# Reading the interface of a CsgE minibinder

A tryptophan, next in sequence to an arginine, marks one end of the site on CsgE, a curli assembly and transport component from Salmonella typhi. All structures and binding effects here are predictions from modelled interfaces, not measurements.

Target sequence: NEVEVEVPGLLTDHTVSSIGHEFYRAFSDKWESEYTGNLTINERPSARWGSWITITVNQDVIFQTFLFPMKRDFEKTVVFALAQTEEALNRRQIDQTLLSTSDLARDEF

Starting 88-residue minibinder: MSPEEIEKLRQENLKEAEELKQALKEFVEAVKSEGLEGSKNILGHLKLQKEMFSELKAKSKDDEEFLEEMIELYEEAISFFEKKIANN

Backbone model:
Amino acid sequence: NEVEVEVPGLLTDHTVSSIGHEFYRAFSDKWESEYTGNLTINERPSARWGSWITITVNQDVIFQTFLFPMKRDFEKTVVFALAQTEEALNRRQIDQTLLSTSDLARDEF
Amino acid sequence: MSPEEIEKLRQENLKEAEELKQALKEFVEAVKSEGLEGSKNILGHLKLQKEMFSELKAKSKDDEEFLEEMIELYEEAISFFEKKIANN
Repeated sequence: NEVEVEVPGLLTDHTVSSIGHEFYRAFSDKWESEYTGNLTINERPSARWGSWITITVNQDVIFQTFLFPMKRDFEKTVVFALAQTEEALNRRQIDQTLLSTSDLARDEF
Repeated sequence: MSPEEIEKLRQENLKEAEELKQALKEFVEAVKSEGLEGSKNILGHLKLQKEMFSELKAKSKDDEEFLEEMIELYEEAISFFEKKIANN
């Protein structure tokens, strides 16, 4: 009998504040993607106003947003981040496929 | 707190403000090429972020100027996406 094994993508938590960790948990609980690479969720806290969140692939920023300290609209921010990160990954994968199949690149001496 | 410590903190806050403004500019530039549906989602997000920044309370003149500058950046981005959507 053959067992199908999906290789899951890895999410790495580099957040540091309480609200940053809450963002990571909410994002990771809802992240359902065929992407198999590593995503890192990073935070630069602003003690006075909230945090700047970046999501990176191999140090490339593919999504970023401000995260406010209050819970109002927190879920909307998470939902937007999920959608935009998936869109950015899809575009990135399409670009990689086009580059790998380009006859012009292979025909250059 | 000594005058030297107060001025050092002020300079750190100003540096933080500049870094946040730059990060927002980078985000906006990165998403300007999104298609029509993506642009509608981005516009909604920008409006939400602007609204939430508008509710923050400034405790100093420097903070007031920072918040005004952030709101202006959101307004410029919102205008861009509104025009993009209207032209399609």

Binder helix 1 runs past target R44, S46 and W52, helix 2 crosses target F66, F68 and F80, and helix 3 meets that tryptophan and arginine, W49 and R48. Each mutant is made from and compared with the parent sequence, the best binder so far.

## E16H+A23L+F53I

What do histidine and two branched side chains do? The mutant is predicted to bind far more weakly. Binder H16 keeps a hydrogen bond to target S46 but loses glutamate's salt bridge to R48, while L23 meets target W52 as alanine did. Binder I53 retains target F68 but loses F66. Lost charge pairing and aromatic packing may both contribute.

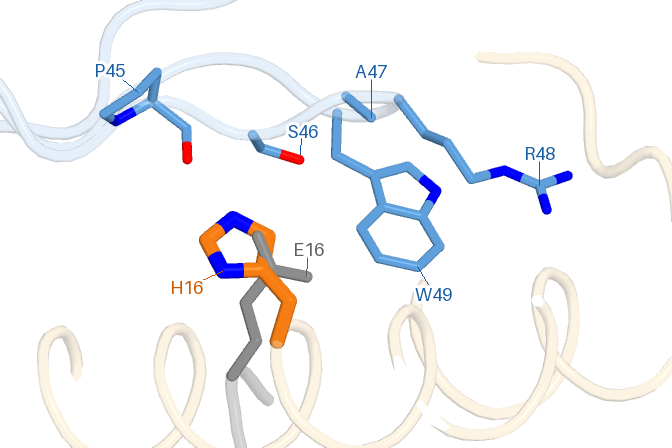
E16H near target S46 and R48, with the old side chain gray, the new one orange and target residues blue. These views use one predicted model apiece and draw its polar contacts as dashes; the discussion ignores those that don't recur across predictions.

## N13R+A23Y+F27H

How does this remodelled helix 1 fare? It is predicted to weaken binding. Binder Y23 adds a hydrogen bond to target R44, but R13 brings positive charge near target R48, and H27 lacks phenylalanine's contact with target F80. Binder E16 also loses its salt bridge, so the cost may be shared.

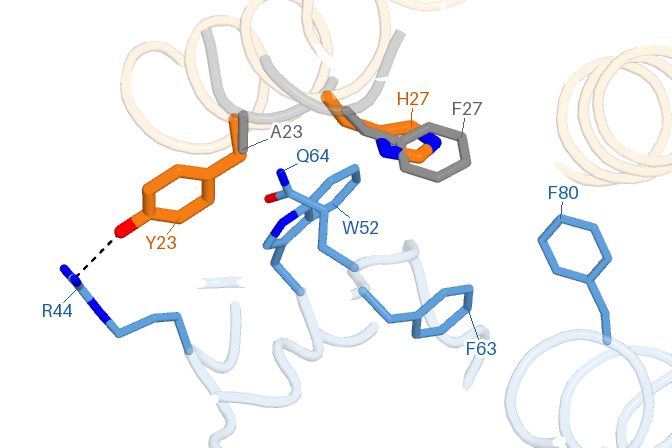
F27H+A23Y with target R44, W52, Q64 and F80.

## A23K+H45V+E51D

What if position 23 grows while 45 and 51 shrink? The result is a poorer predicted binder. Binder K23 still rests on target W52. Valine keeps contact with target F80 but cannot reproduce histidine's hydrogen bond to T65, and the shorter aspartate loses the salt bridge to target R72.

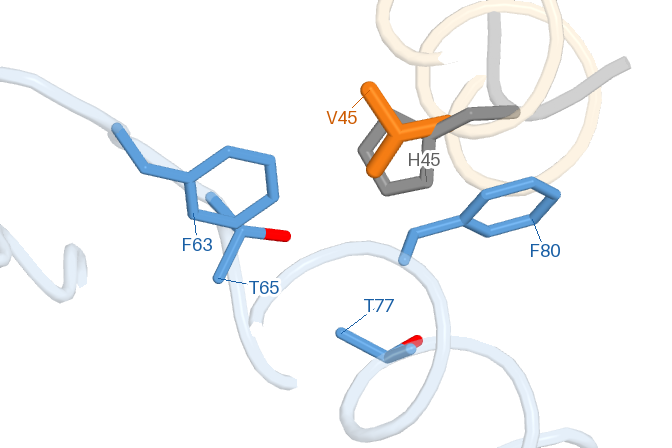
H45V with target F63, T65 and F80.

## Q49F+F53W+D63Y

How does the site respond to three larger, aromatic residues? They are predicted to diminish binding greatly. In the parent sequence, Q49 hydrogen-bonds to the backbone of target F66, F53 lies against target F66 and F68, and D63 pairs with target R48. The mutant cannot be placed reliably, so its contacts offer no explanation.

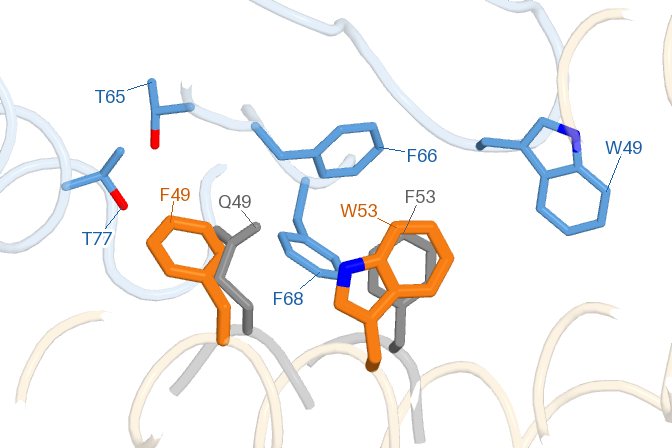
Q49F+F53W with target W49, F66 and F68.

## L20Y+E26N+Q49G

What comes of adding a ring while removing a side chain? Predicted binding is about the same. Where leucine only grazed the surface, binder Y20 settles against target W49, W52 and F66. Glycine gives up glutamine's hydrogen bond to target F66, and binder N26 makes no lasting contact. A gain and a loss may cancel.

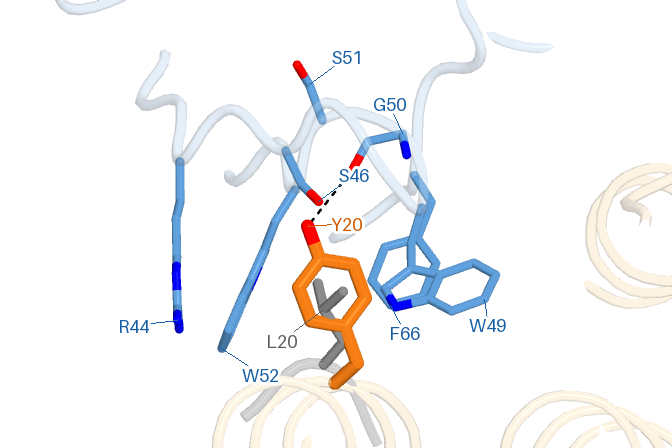
L20Y with target W49, W52 and F66.

## N13L+L24V+N41Y

What follows from replacing two asparagines and trimming a leucine? The mutant is predicted to bind much worse. Binder Y41 gains packing against target F80 and A83, and V24 still touches target W52. However, binder L13 only brushes target R48, which also loses its salt bridge with binder E16. These shifts do not clearly explain so large a drop.

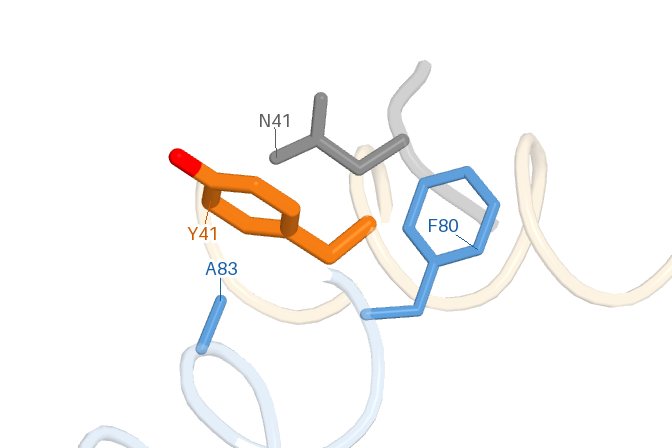
N41Y with target F80 and A83.

## F27Y+Q49G+M52L

How do tyrosine, glycine and leucine combine? They are predicted to weaken binding sharply. Binder Y27 preserves packing with target Q64 and F80, but G49 loses the hydrogen bond to target F66, and L52 exchanges target M70 for D73. Thinner coverage of this hydrophobic patch may contribute.

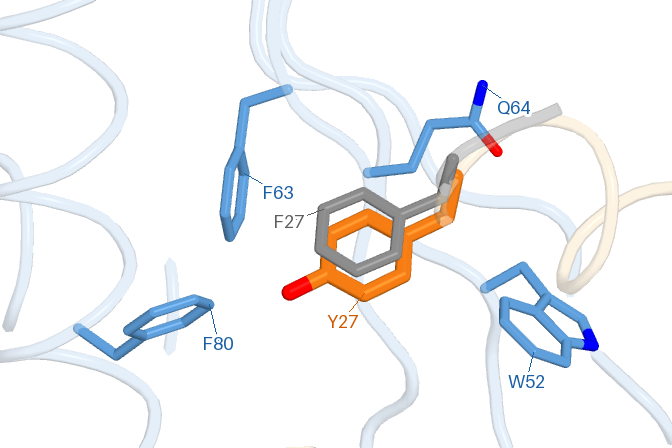
F27Y with target W52, Q64 and F80.

## F27Y+G38R+D63E

What about the same tyrosine with arginine and glutamate? This mutant is predicted to bind more tightly and becomes the parent sequence. Where glycine had no stable contact, binder R38 hydrogen-bonds to target Q84 and the I62 backbone and lies against E87. Binder Y27 also bonds to target Q84, while E63 preserves the salt bridge to target R48. The new polar network plausibly helps, though no mutation is tested alone.

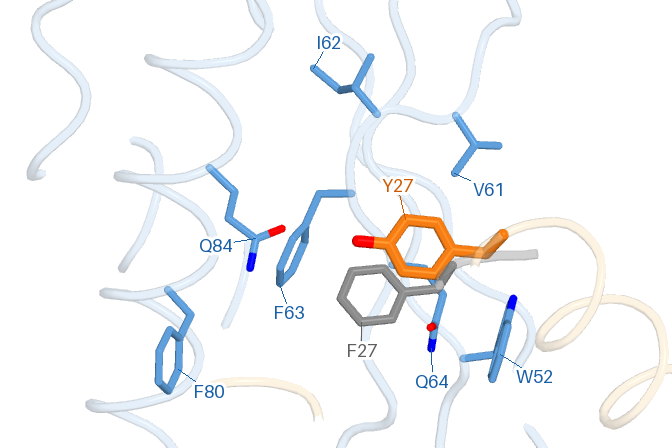
F27Y with target F63, Q64 and Q84.

## N13D+Y27F+L36I

What happens when phenylalanine returns alongside aspartate and isoleucine? Predicted binding hardly changes, and the parent sequence stays. Binder F27 loses the hydrogen bond to target Q84 but spreads along V61 to Q64. Binder D13 gains a salt bridge to target R48, and position 36 remains out of contact. The tyrosine hydroxyl seems dispensable in this combination.

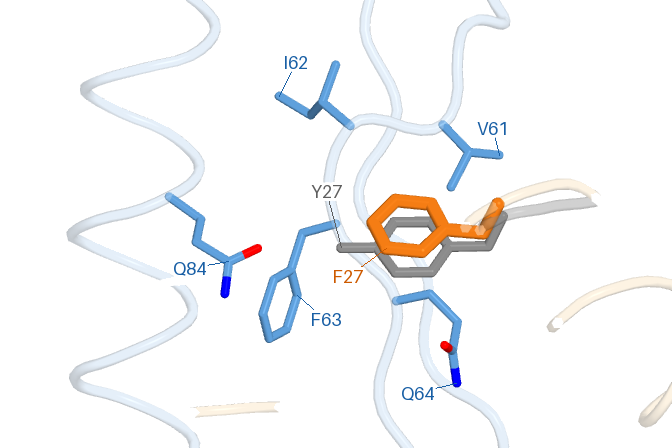
Y27F with target V61, I62, F63 and Q64.

## L20F+K59R+E65K

What do a ring and two basic residues contribute? They are predicted to strengthen binding slightly, and all three are carried forward. Leucine touched target W52, whereas the broader F20 also reaches target R44, S46, W49 and F66. Binder R59 gains contact with target R48, although their like charges may limit the benefit. Position 65 stays off the interface.

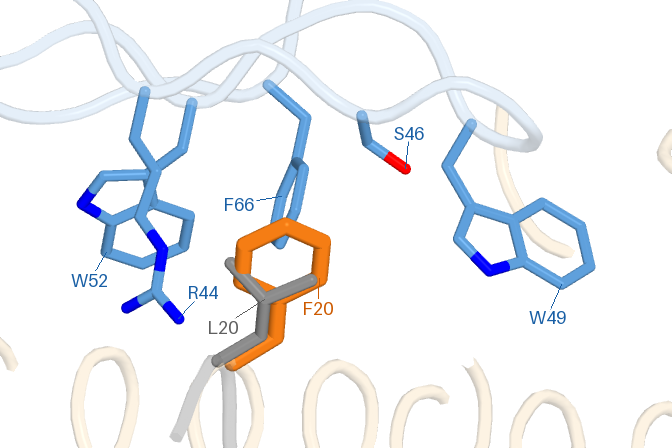
L20F with target R44, W49, W52 and F66.

## I6A+E12A+F53W

How do two alanines and a tryptophan compare? They are predicted to boost binding, giving a new parent sequence. Binder positions 6 and 12 have no stable target contact before or after. Binder W53 keeps phenylalanine's partners, target F66 and F68, and adds W49. Its larger ring is the likeliest cause, although the alanines could act indirectly.

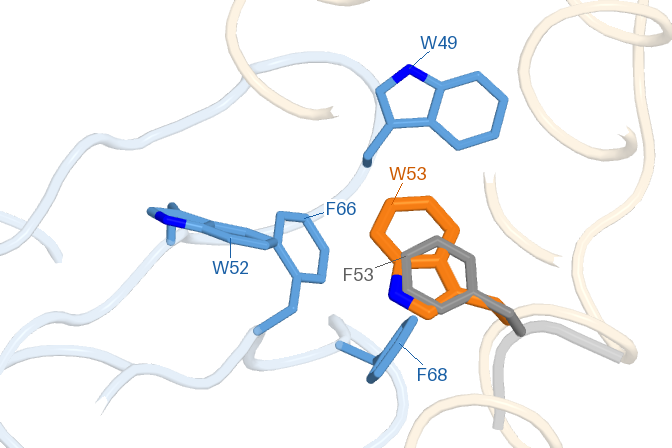
F53W with target W49, F66 and F68.

## E51T+M52W+K57D

What does a neighboring tryptophan do, together with threonine and aspartate? The mutant is predicted to bind about as well and is not kept. Binder W52 extends methionine's contact with target F68 to P69 and R72, and T51 removes a negative charge near target D73. Binder D57 retains a backbone hydrogen bond to target R48. Lost bonds to target Q84 may offset the gains.

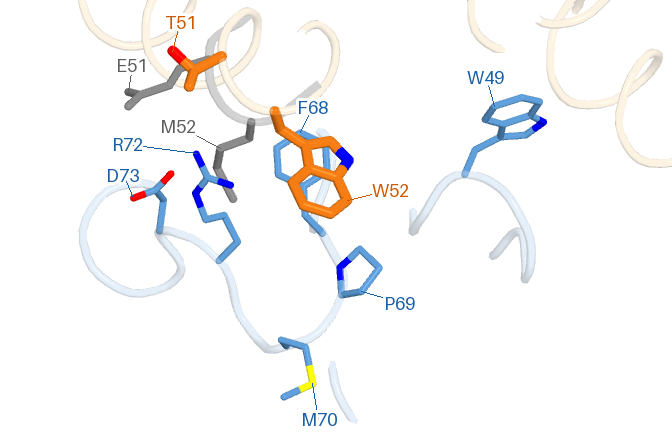
M52W+E51T with target F68, P69, R72 and D73.

## F20E+E34D+R59Y

Where do two acids and a tyrosine lead? They give a far poorer predicted binder. Binder E20 forms a salt bridge with target R44 and hydrogen bonds with S46 and W52, but loses most of the ring's packing. Binder D34 still pairs with target R91, and Y59 still touches target R48. The new polar bonds probably cannot repay the cost of stripping water from a charge among aromatic residues.

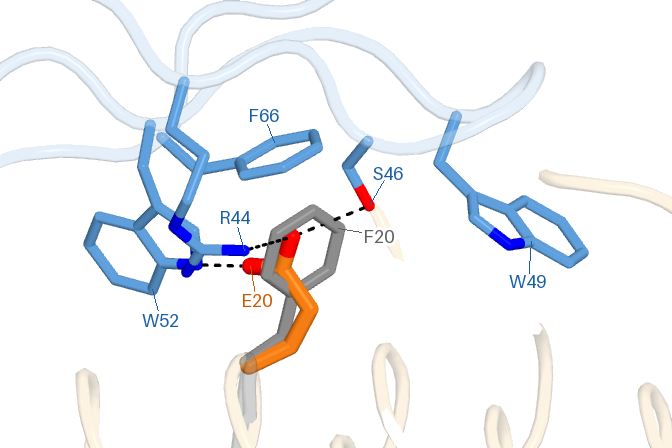
F20E with target R44, S46 and W52.

## R38E+L48V+E63S

What results from a charge reversal and two shorter side chains? The mutant is predicted to bind worse. Binder E38 loses arginine's hydrogen bonds and faces the like charge of target E87. Binder V48 no longer reaches target F80, and S63 gives up the salt bridge to target R48. Any of these could contribute.

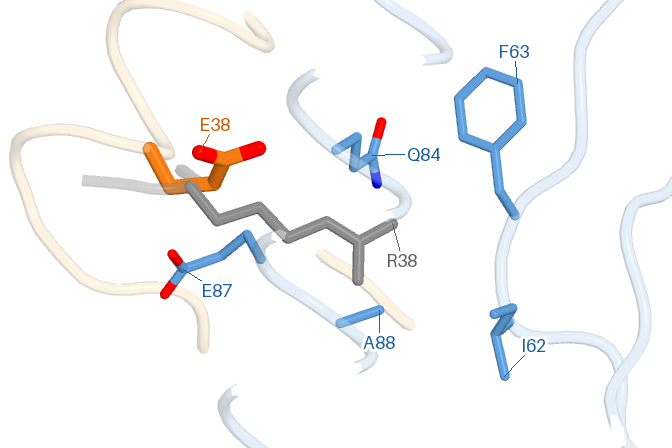
R38E with target I62, Q84 and E87.

## E26N+E34A+R38A

What if three charged residues become neutral? The change is predicted to diminish binding. Binder position 26 has no stable contact either way, but A34 loses the salt bridge to target R91, and A38 loses the hydrogen bonds to target I62 and Q84. With no repulsion introduced, losing these polar links appears costly in itself.

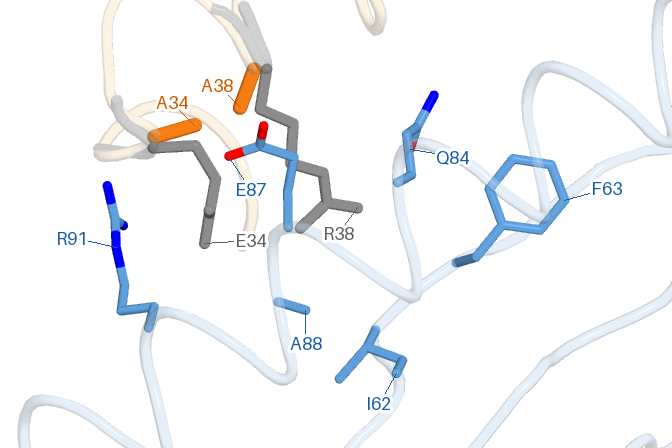
R38A+E34A with target I62, Q84, E87 and R91.

## I42Q+E51T+W53I

How does helix 2 fare with glutamine, threonine and isoleucine? The mutant is predicted to bind far more weakly. Binder Q42 gains a hydrogen bond to target Q84, and T51 makes no lasting contact. Binder I53 keeps only target F68, losing W49 and F66, while E19 loses its salt bridge to target R44. This echoes the F53I mutant and suggests that position 53 needs a ring.

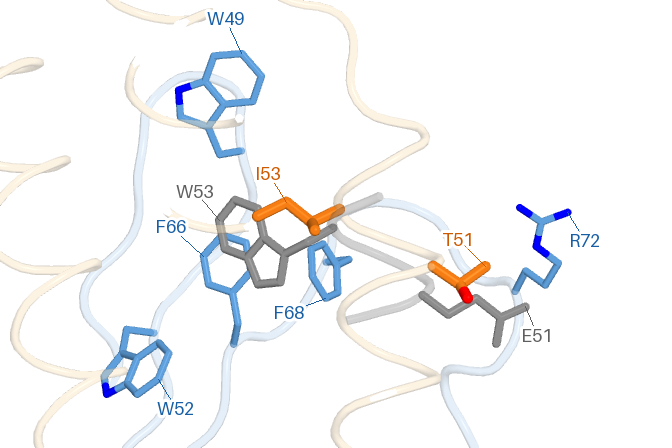
W53I+E51T with target W49, F66, F68 and R72.

## N41L+H45M+L48Q

What does redistributing polar groups along helix 2 do? Predicted binding is essentially unchanged, so the parent sequence stands. Binder L41 and M45 give up hydrogen bonds to target Q84 and T65 but still pack against the surface, while Q48 adds a bond to target T77. This stretch seems to accept different chemistries.

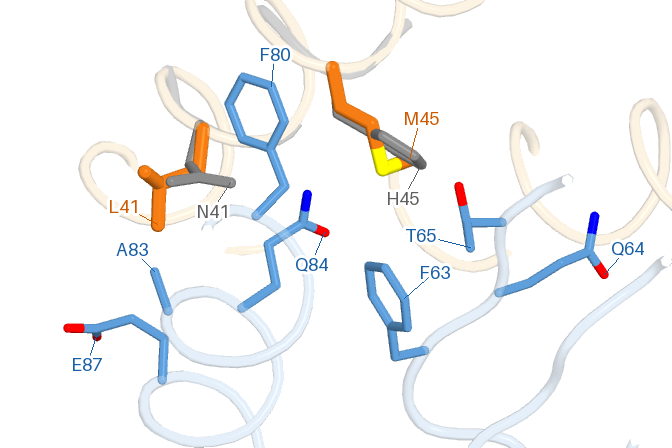
H45M+N41L with target F63, T65, F80 and Q84.

## What CsgE asks of a binder

The best design carries I6A+E12A+L20F+F27Y+G38R+F53W+K59R+D63E+E65K. It is predicted to bind far better than the start, through a confidently modelled interface.

Final sequence: MSPEEAEKLRQANLKEAEEFKQALKEYVEAVKSEGLERSKNILGHLKLQKEMWSELKARSKDEEKFLEEMIELYEEAISFFEKKIANN

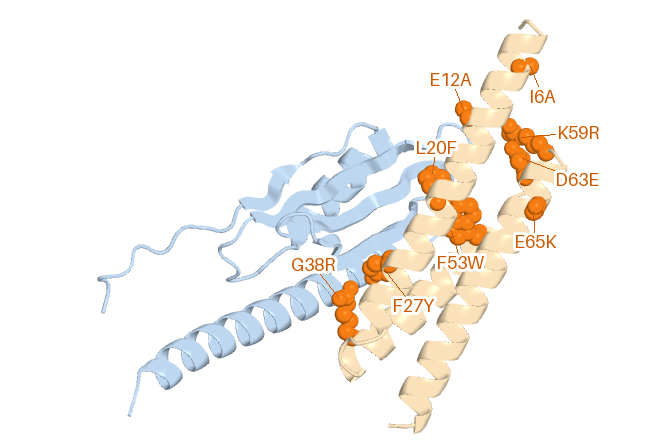
The final complex, with the target pale blue, the binder pale orange and side chains that differ from the start as orange spheres.

The predictions favor aromatic rings at binder positions 20 and 53, where phenylalanine and tryptophan together cover target W49, W52, F66 and F68. They also favor arginine at binder position 38, linking target Q84 and the I62 backbone, with tyrosine or phenylalanine at binder position 27. Around this core, binder acids at 19, 34, 55 and 63 pair with target R44, R91, R72 and R48, respectively.

Because mutations come in groups, individual preferences remain inferences. The predictions argue against glutamate at binder position 20, isoleucine at 53, and glutamate or alanine at 38, and against trading broad aromatic packing for extra hydrogen bonds.